Binding a strand edge of a Bdellovibrio CPXCG motif protein

The binder covered a largely acidic surface on the CPXCG motif-containing cysteine-rich protein from Bdellovibrio. This surface comprised an exposed beta strand, the short helix before it, and a loop at the end of the chain.

Target sequence: MDYKVICPHCREKFAMTLYHEDGDDQEFIYDCEVCCHPIAIQAHWDQEHRRFSLNVGRGDGYDEMPI

Starting design, an 84-residue minibinder: SYYEYYYYEGERLIIILENRYEVIEIRVIELEDGYVYVIRISRRDENGEVLPPRIRKRVKLPATAEEIREVLRRLIERYRERLQ

The predicted pose of the binder on its target:
């Protein structure tokens, strides 16, 4: 399922595809394709609405992902 | 020029899918109540050297061994299609 995300640095919109079979709780850090700054995304499966709920933030403080 | 292989670092399973342009690494870590898998996607430079990951993904699964195997099969198939 495709989700629209707004880069917290440059405000450009982009789409990302998330798959429920990948897991209910997914964390991403990736570089924005427009401004090249890191974006942190936390995705949690919302069973009531049958879609992910996304929390989007700046990834500047996440040099390493915790386990 | 597509390669797919796996090895262990101690108890942790490492799966590599790669071609001339990208390297995808999946690390699988067993926890007390499930698994964590970590995906790193990196590009190669003009000399074939692997650059720092441009995408880092982490997923914690309260999953059985059978469930993590099915997740891994689907991930590998999806990334295989991407790299071929």
């Amino acid at each position: 399922m495709d989700y629209k995300v707004i880069c917290p640095h440059c405000r450009e919109k982009f789409a990302m595809t998330l798959y429920h079979e990948d897991g209910d709780d997914q964390e991403f850090i990736y570089d924005c394709e427009v401004c090249c700054h890191p974006i942190a995304i936390q995705a949690h499966w919302d069973q009531e609405h049958r879609r992910f709920s996304l929390n989007v933030g700046r990834g500047d403080g996440y040099d390493e992902m915790p386990i | 020029s597509y390669y797919e292989y796996y090895y262990y670092e101690g108890e942790r399973l490492i799966i590599i899918l790669e071609n001339r342009y990208e390297v995808i690494e999946i690390r699988v870590i067993e926890l007390e109540d499930g698994y964590v898998y970590v995906i790193r996607i990196s590009r190669r430079d003009e000399n074939g050297e692997v650059l720092p990951p441009r995408i880092r993904k982490r997923v914690k699964l309260p999953a059985t061994a059978e469930e993590i195997r099915e997740v891994l099969r689907r991930l590998i198939e999806r990334y295989r299609e991407r790299l071929q």

At the start, binder R54, R56 and R58 paired through backbone hydrogen bonds with target D31, I29 and E27. The binder's helix brought R74 and R78 against target Y19, E21 and D22, while binder I29 met target I67. Nothing was measured in a laboratory: the structures were computed, and each effect was judged by how a prediction model rated the interface. Each design was compared with the best so far, called the working design.

1. The first mutation was V to H at position 59, where the binder's valine rested against target Q26. Predicted affinity fell sharply, and the binder could not be placed reliably. This spot on the pairing strand may have been sensitive to side-chain shape, and a polar ring is very unlike a compact valine.

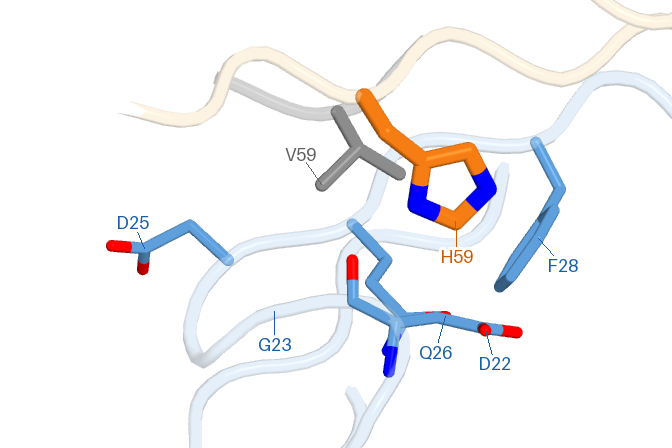
V to H at position 59, with the old side chain in gray, the new one in orange, and target residues including D22, Q26 and F28 in blue. Here and below, any dashes link polar atoms that lie close in one sampled model; the discussion ignores those that don't recur across predictions.

2. This design combined R to Q at position 54 with K to E at position 57. The arginine had formed a salt bridge with target E33, while the lysine had formed one with target D22, hydrogen-bonded to Q26 and lain against Q26 and F28. The result was a far poorer predicted binder, with no dependable binding arrangement. Removing two positive charges and placing a negative one near target D22 probably turned attraction into repulsion.

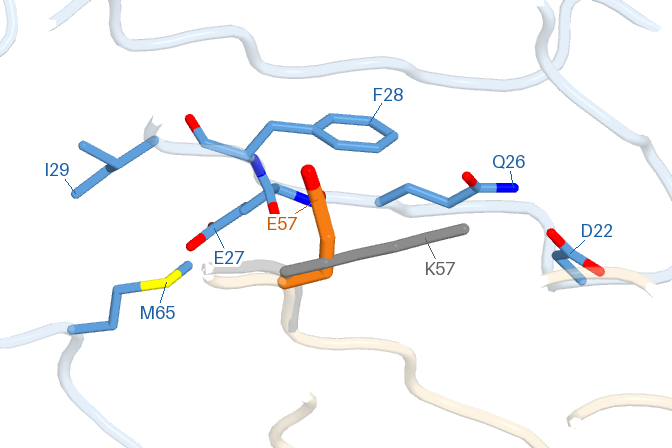
K to E at position 57, overlaid on the earlier pose near target D22, Q26 and F28.

3. Two neighbours changed: R to I at position 58 and V to L at position 59. The arginine had made a salt bridge with target E27, touched M65 and P66, and hydrogen-bonded to the P66 backbone; the valine had touched target Q26. The pair was expected to hurt. Binder I58 retained the backbone pairing and touched target P66, and L59 reached target D22 and Q26. Losing arginine's polar contacts was a plausible cost, though the leucine could also have contributed.

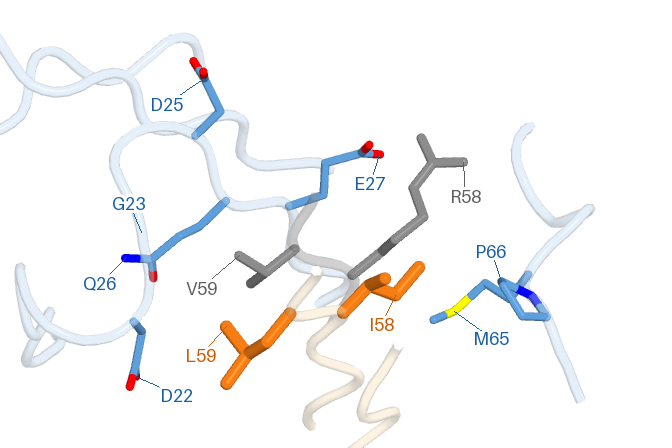
R to I at position 58 and V to L at position 59, with target D22, Q26, E27, M65 and P66.

4. Next came I to V at position 29, which touched target I67, and K to P at position 57, which engaged target D22, Q26 and F28. Together they were predicted to be very harmful, and no trustworthy complex emerged. Proline lacks both lysine's charge and a backbone NH, so it may have distorted the pairing strand, but its effect was not separated from the valine's.

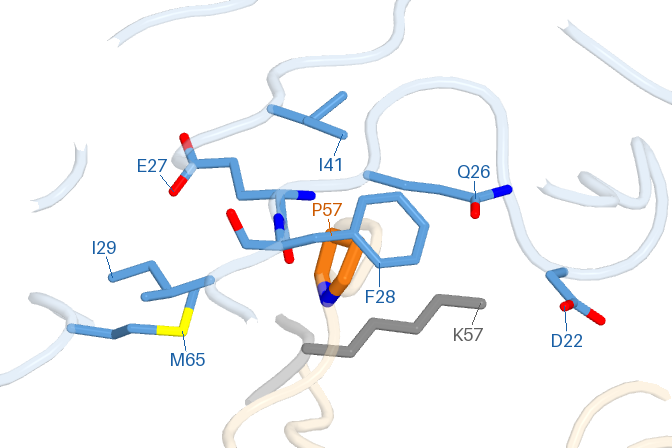
K to P at position 57, overlaid on the earlier pose beside target D22, Q26 and F28.

5. In the binder's helix, L to E at position 75 replaced a residue that only grazed target D22. This design was expected to be a much weaker binder, and its placement was uncertain. Glutamate may have disturbed the binder's hydrophobic packing or been repelled by the nearby aspartate.

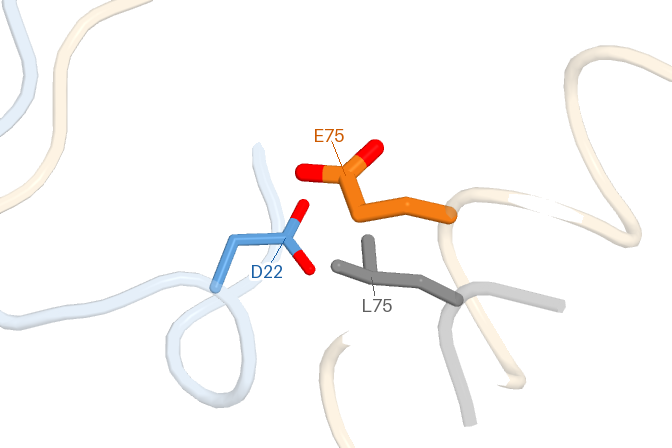
L to E at position 75, near target D22.

6. This design paired I to Q at position 29 with P to D at position 62. The isoleucine had leaned on target I67, whereas the proline sat in a loop without lasting target contact. Predicted affinity rose, and both mutations entered the working design. Binder Q29 only brushed target I67, but binder R27 and V36 now lay against it, with R27 also hydrogen-bonding to its backbone. A better seat for the target's tail may have explained the gain, although neither mutation could be credited alone.

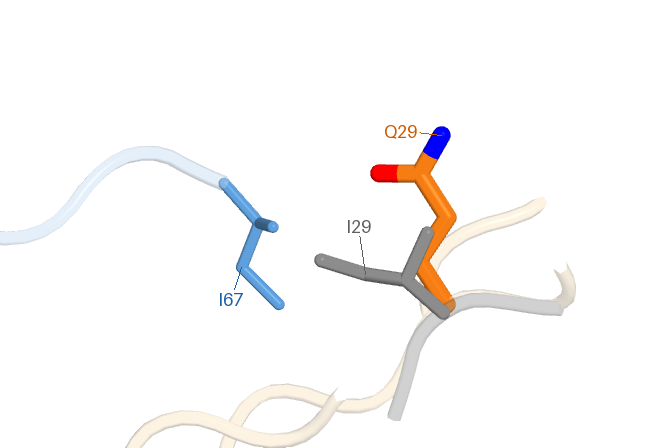
I to Q at position 29, beside target I67.

7. Here R to M at position 54 accompanied V to Y at position 71. The arginine had paired with target D31 and formed a salt bridge with E33; the valine had scarcely reached target E21 and D22. The design was a far poorer predicted binder. M54 kept only the backbone pairing, and although Y71 touched both acids and hydrogen-bonded to D22, binder R27 and Y37 lost their hydrogen bonds to the target. The new contacts apparently could not repay those given up.

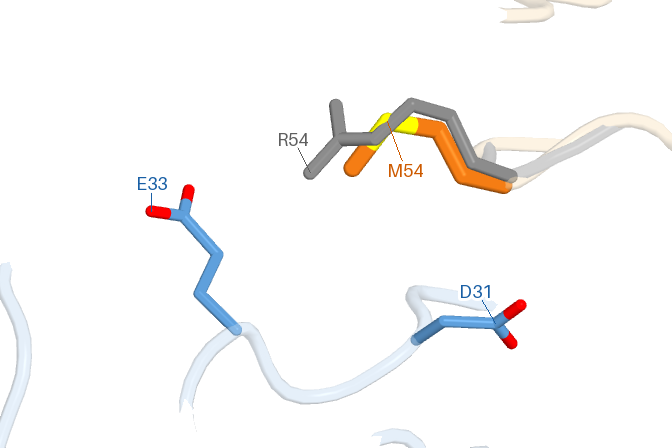
R to M at position 54, with target D31 and E33.

8. The mutations were Q to P at position 29, in light contact with target I67, and K to H at position 57, the partner of target D22, Q26 and F28. Predicted affinity fell steeply, leaving no convincing pose. Proline could have disrupted a binder strand, and histidine, shorter and mostly uncharged, was probably a poor substitute in lysine's salt bridge.

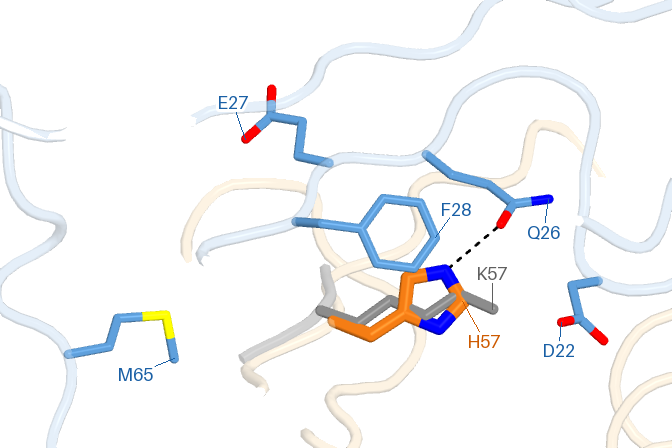
K to H at position 57, with target D22, Q26 and F28.

9. This design carried R to Q at position 56 and R to A at position 74. R56 had lain along target I29 and hydrogen-bonded to the D63 backbone, while R74 had formed a salt bridge with target E21. The combination was predicted to be harmful. Q56 preserved the strand pairing and found target Y62 and M65, but A74 hardly reached E21. Giving up two positive charges against an acidic surface was a likely cause.

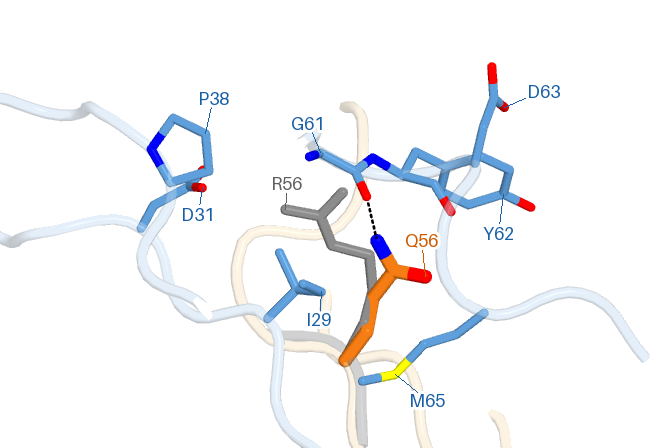
R to Q at position 56, among target I29, Y62, D63 and M65.

10. V to N at position 28 was tried with R to P at position 74. The valine had just grazed target I67, and the arginine had paired with target E21. These mutations were expected to hurt badly, and the binder found no reliable position. Both could have damaged its fold, since asparagine suits strands less well than valine and proline interrupts helices.

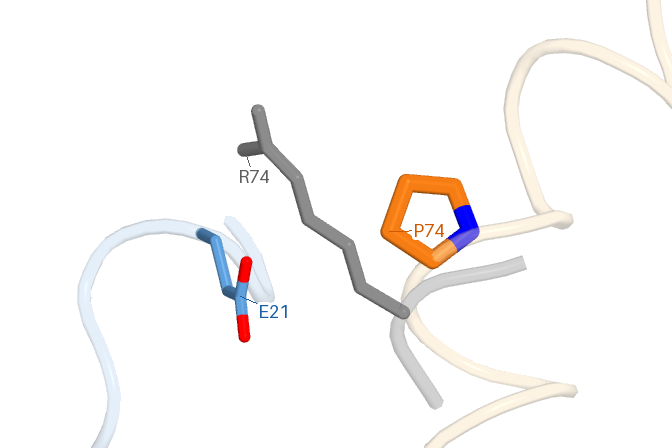
R to P at position 74, near target E21.

11. The single mutation R to Y at position 58 replaced a side chain that formed a salt bridge with target E27 and touched M65. Predicted affinity fell. Tyrosine kept the backbone pairing and rested on target E27, but the salt bridge and M65 contact disappeared, as did binder R27's hydrogen bond to target I67. Aromatic packing seemed unable to replace arginine's charge and reach.

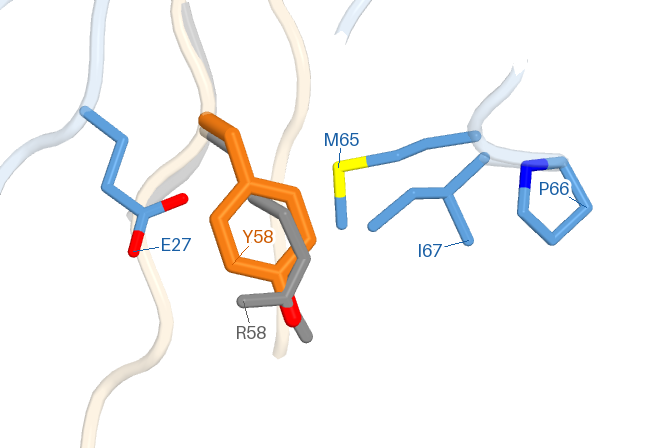
R to Y at position 58, with target E27, M65, P66 and I67.

12. R to P at position 74 was then made alone, replacing the salt-bridge partner of target E21. This was a much poorer predicted binder. Proline made only glancing contact with E21, and binder R54 lost its salt bridge with target E33. This mutation was thus enough for a large loss without the asparagine of design 10, probably by straining the helix as well as removing a charge.

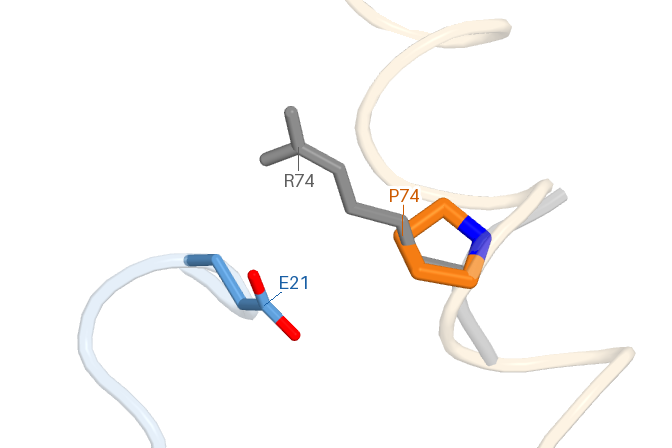
R to P at position 74, shown with target E21.

13. R to E at position 27 reversed the charge of a binder residue that touched target I67 and hydrogen-bonded to its backbone. The result was expected to be a stronger binder and became the working design. Binder E27 stayed against I67 but lost the hydrogen bond. The contacts did not explain the gain, and neither did simple charge matching with an acidic target.

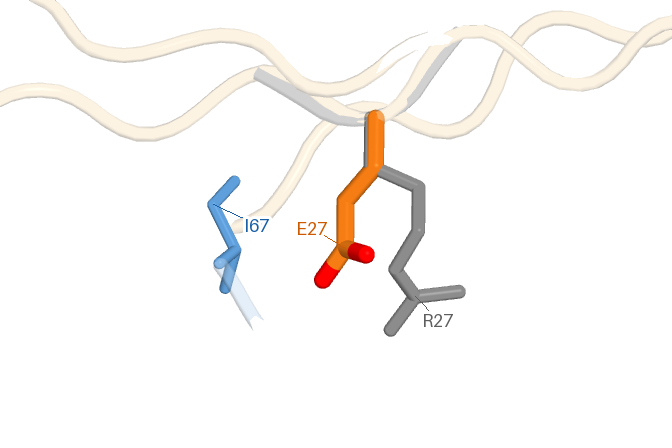
R to E at binder position 27, beside target I67.

14. Y to L at position 79 altered a helix residue with no persistent target contact. The mutation was predicted to be harmful. Leucine made no lasting contact either, so the cause may have been indirect, perhaps altered packing within the binder.

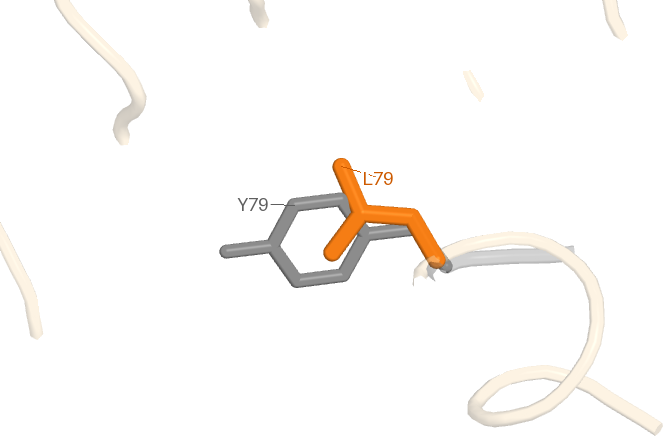
Y to L at position 79, with no target residue close enough to draw.

15. This design joined R to H at position 58 with L to F at position 61. The arginine had engaged target E27, M65 and P66, while the leucine had brushed target D22 and G23. Predicted affinity fell greatly. The binder shifted, placing H58 against target D22 and Q26 and F61 against target D24, and binder E27 and V36 let go of target I67. The pair apparently no longer supported the original strand alignment.

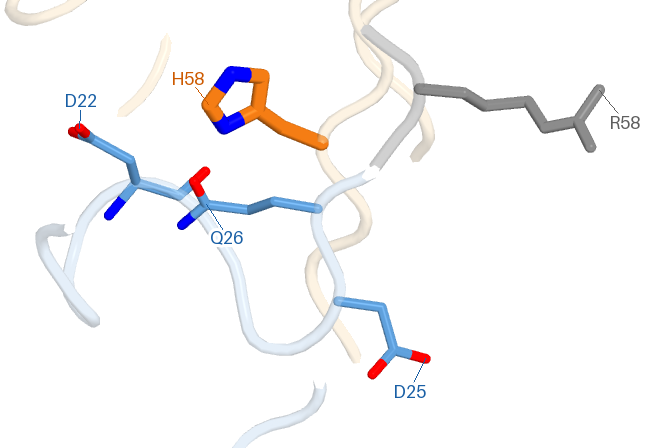
R to H at position 58 near target D22, D25 and Q26, with the old binder overlaid on the new pose.

16. E to G at position 11 changed a binder loop residue that had no regular partner on the target. It was predicted to be harmless but offered no clear gain, so it was not kept. Glycine likewise made no sustained contact, suggesting that this side chain mattered little to the interface.

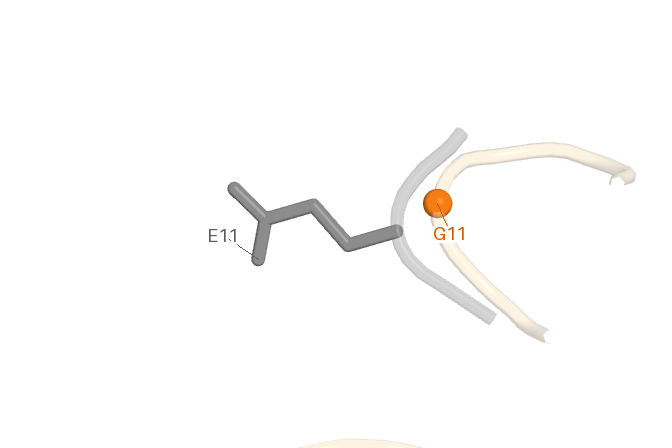
E to G at position 11, with no target residue near enough to show.

17. V to R at position 59, which touched target Q26, came with V to M at position 71, which skimmed target E21 and D22. The design was expected to be a far weaker binder. In a shifted pose, R59 lay against target H20 and G23, M71 hardly met E21, and contacts with target I67 were lost. The long arginine may not have fitted valine's place, although the methionine could have shared the blame.

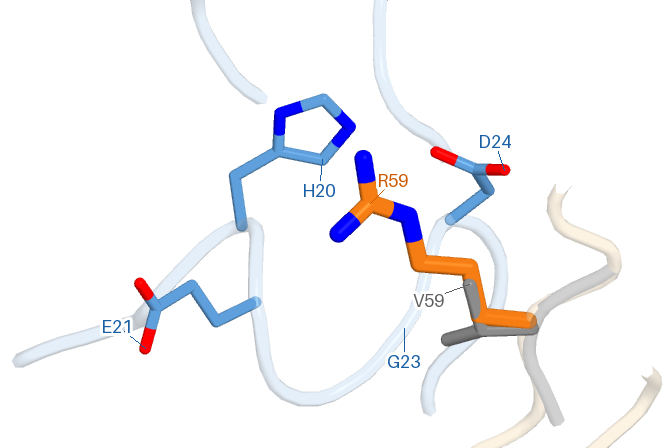
V to R at position 59 near target H20, E21, G23 and D24, with the old binder overlaid on the new pose.

18. V to I at position 59 added one carbon to the side chain resting on target Q26. The mutation was predicted to be very harmful. Isoleucine still touched Q26, so the contacts left the loss unexplained. Precise shape may have mattered more than size, since the equally large leucine had accompanied a smaller loss in design 3, albeit in a different background.

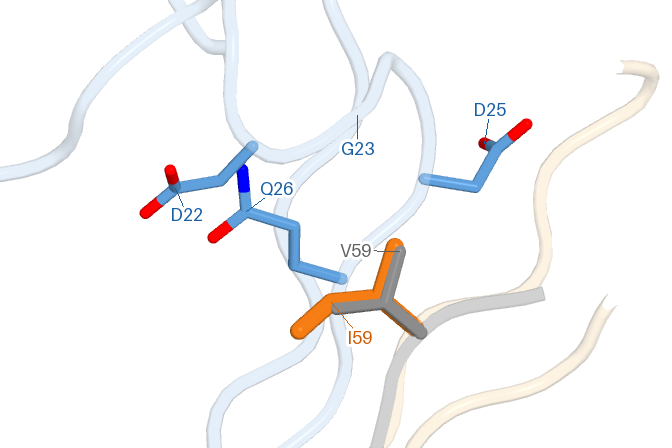
V to I at position 59, with target D22, G23, D25 and Q26.

The best overall was design 13, carrying I to Q at position 29, P to D at position 62 and R to E at position 27. It was a far better predicted binder than the start, with a confidently modelled interface.

Final sequence: SYYEYYYYEGERLIIILENRYEVIEIEVQELEDGYVYVIRISRRDENGEVLPPRIRKRVKLDATAEEIREVLRRLIERYRERLQ

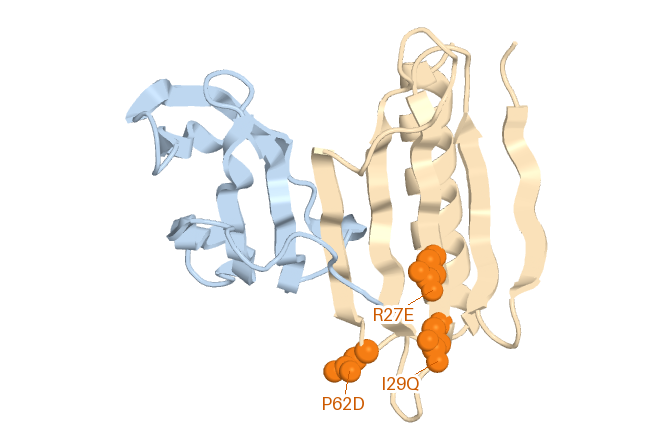
The final complex, with the target in pale blue, the binder in pale orange, and side chains that differ from the start as orange spheres.

The predictions favored a binder strand at positions 54 to 59 that paired with the target's strand and met its acids with long, positive side chains. Binder K57 engaged target D22, Q26 and F28, R58 engaged target E27, M65 and P66, and R56 spanned target I29 and D63 to M65. From the helix, binder R74 and R78 formed salt bridges with target E21 and D22. Single mutations supported arginine at 58 and 74, whereas R54, R56 and K57 were changed only alongside other residues. Binder R78, I55 (against target Y30) and Y37 (bonded to the target D22 backbone) went untested.

The predictions also favored a compact valine at 59 against target Q26, and a seat for target I67 made from binder E27, Q29, V36 and V38. Both improvements included a mutation at that seat, while every design that altered the pairing strand fared worse. The changes to avoid, by these predictions, were removal of the positive charges facing the target's acids, prolines in strands or the helix, larger residues at 59, and replacement of L75 or Y79, which appeared to matter despite little or no target contact.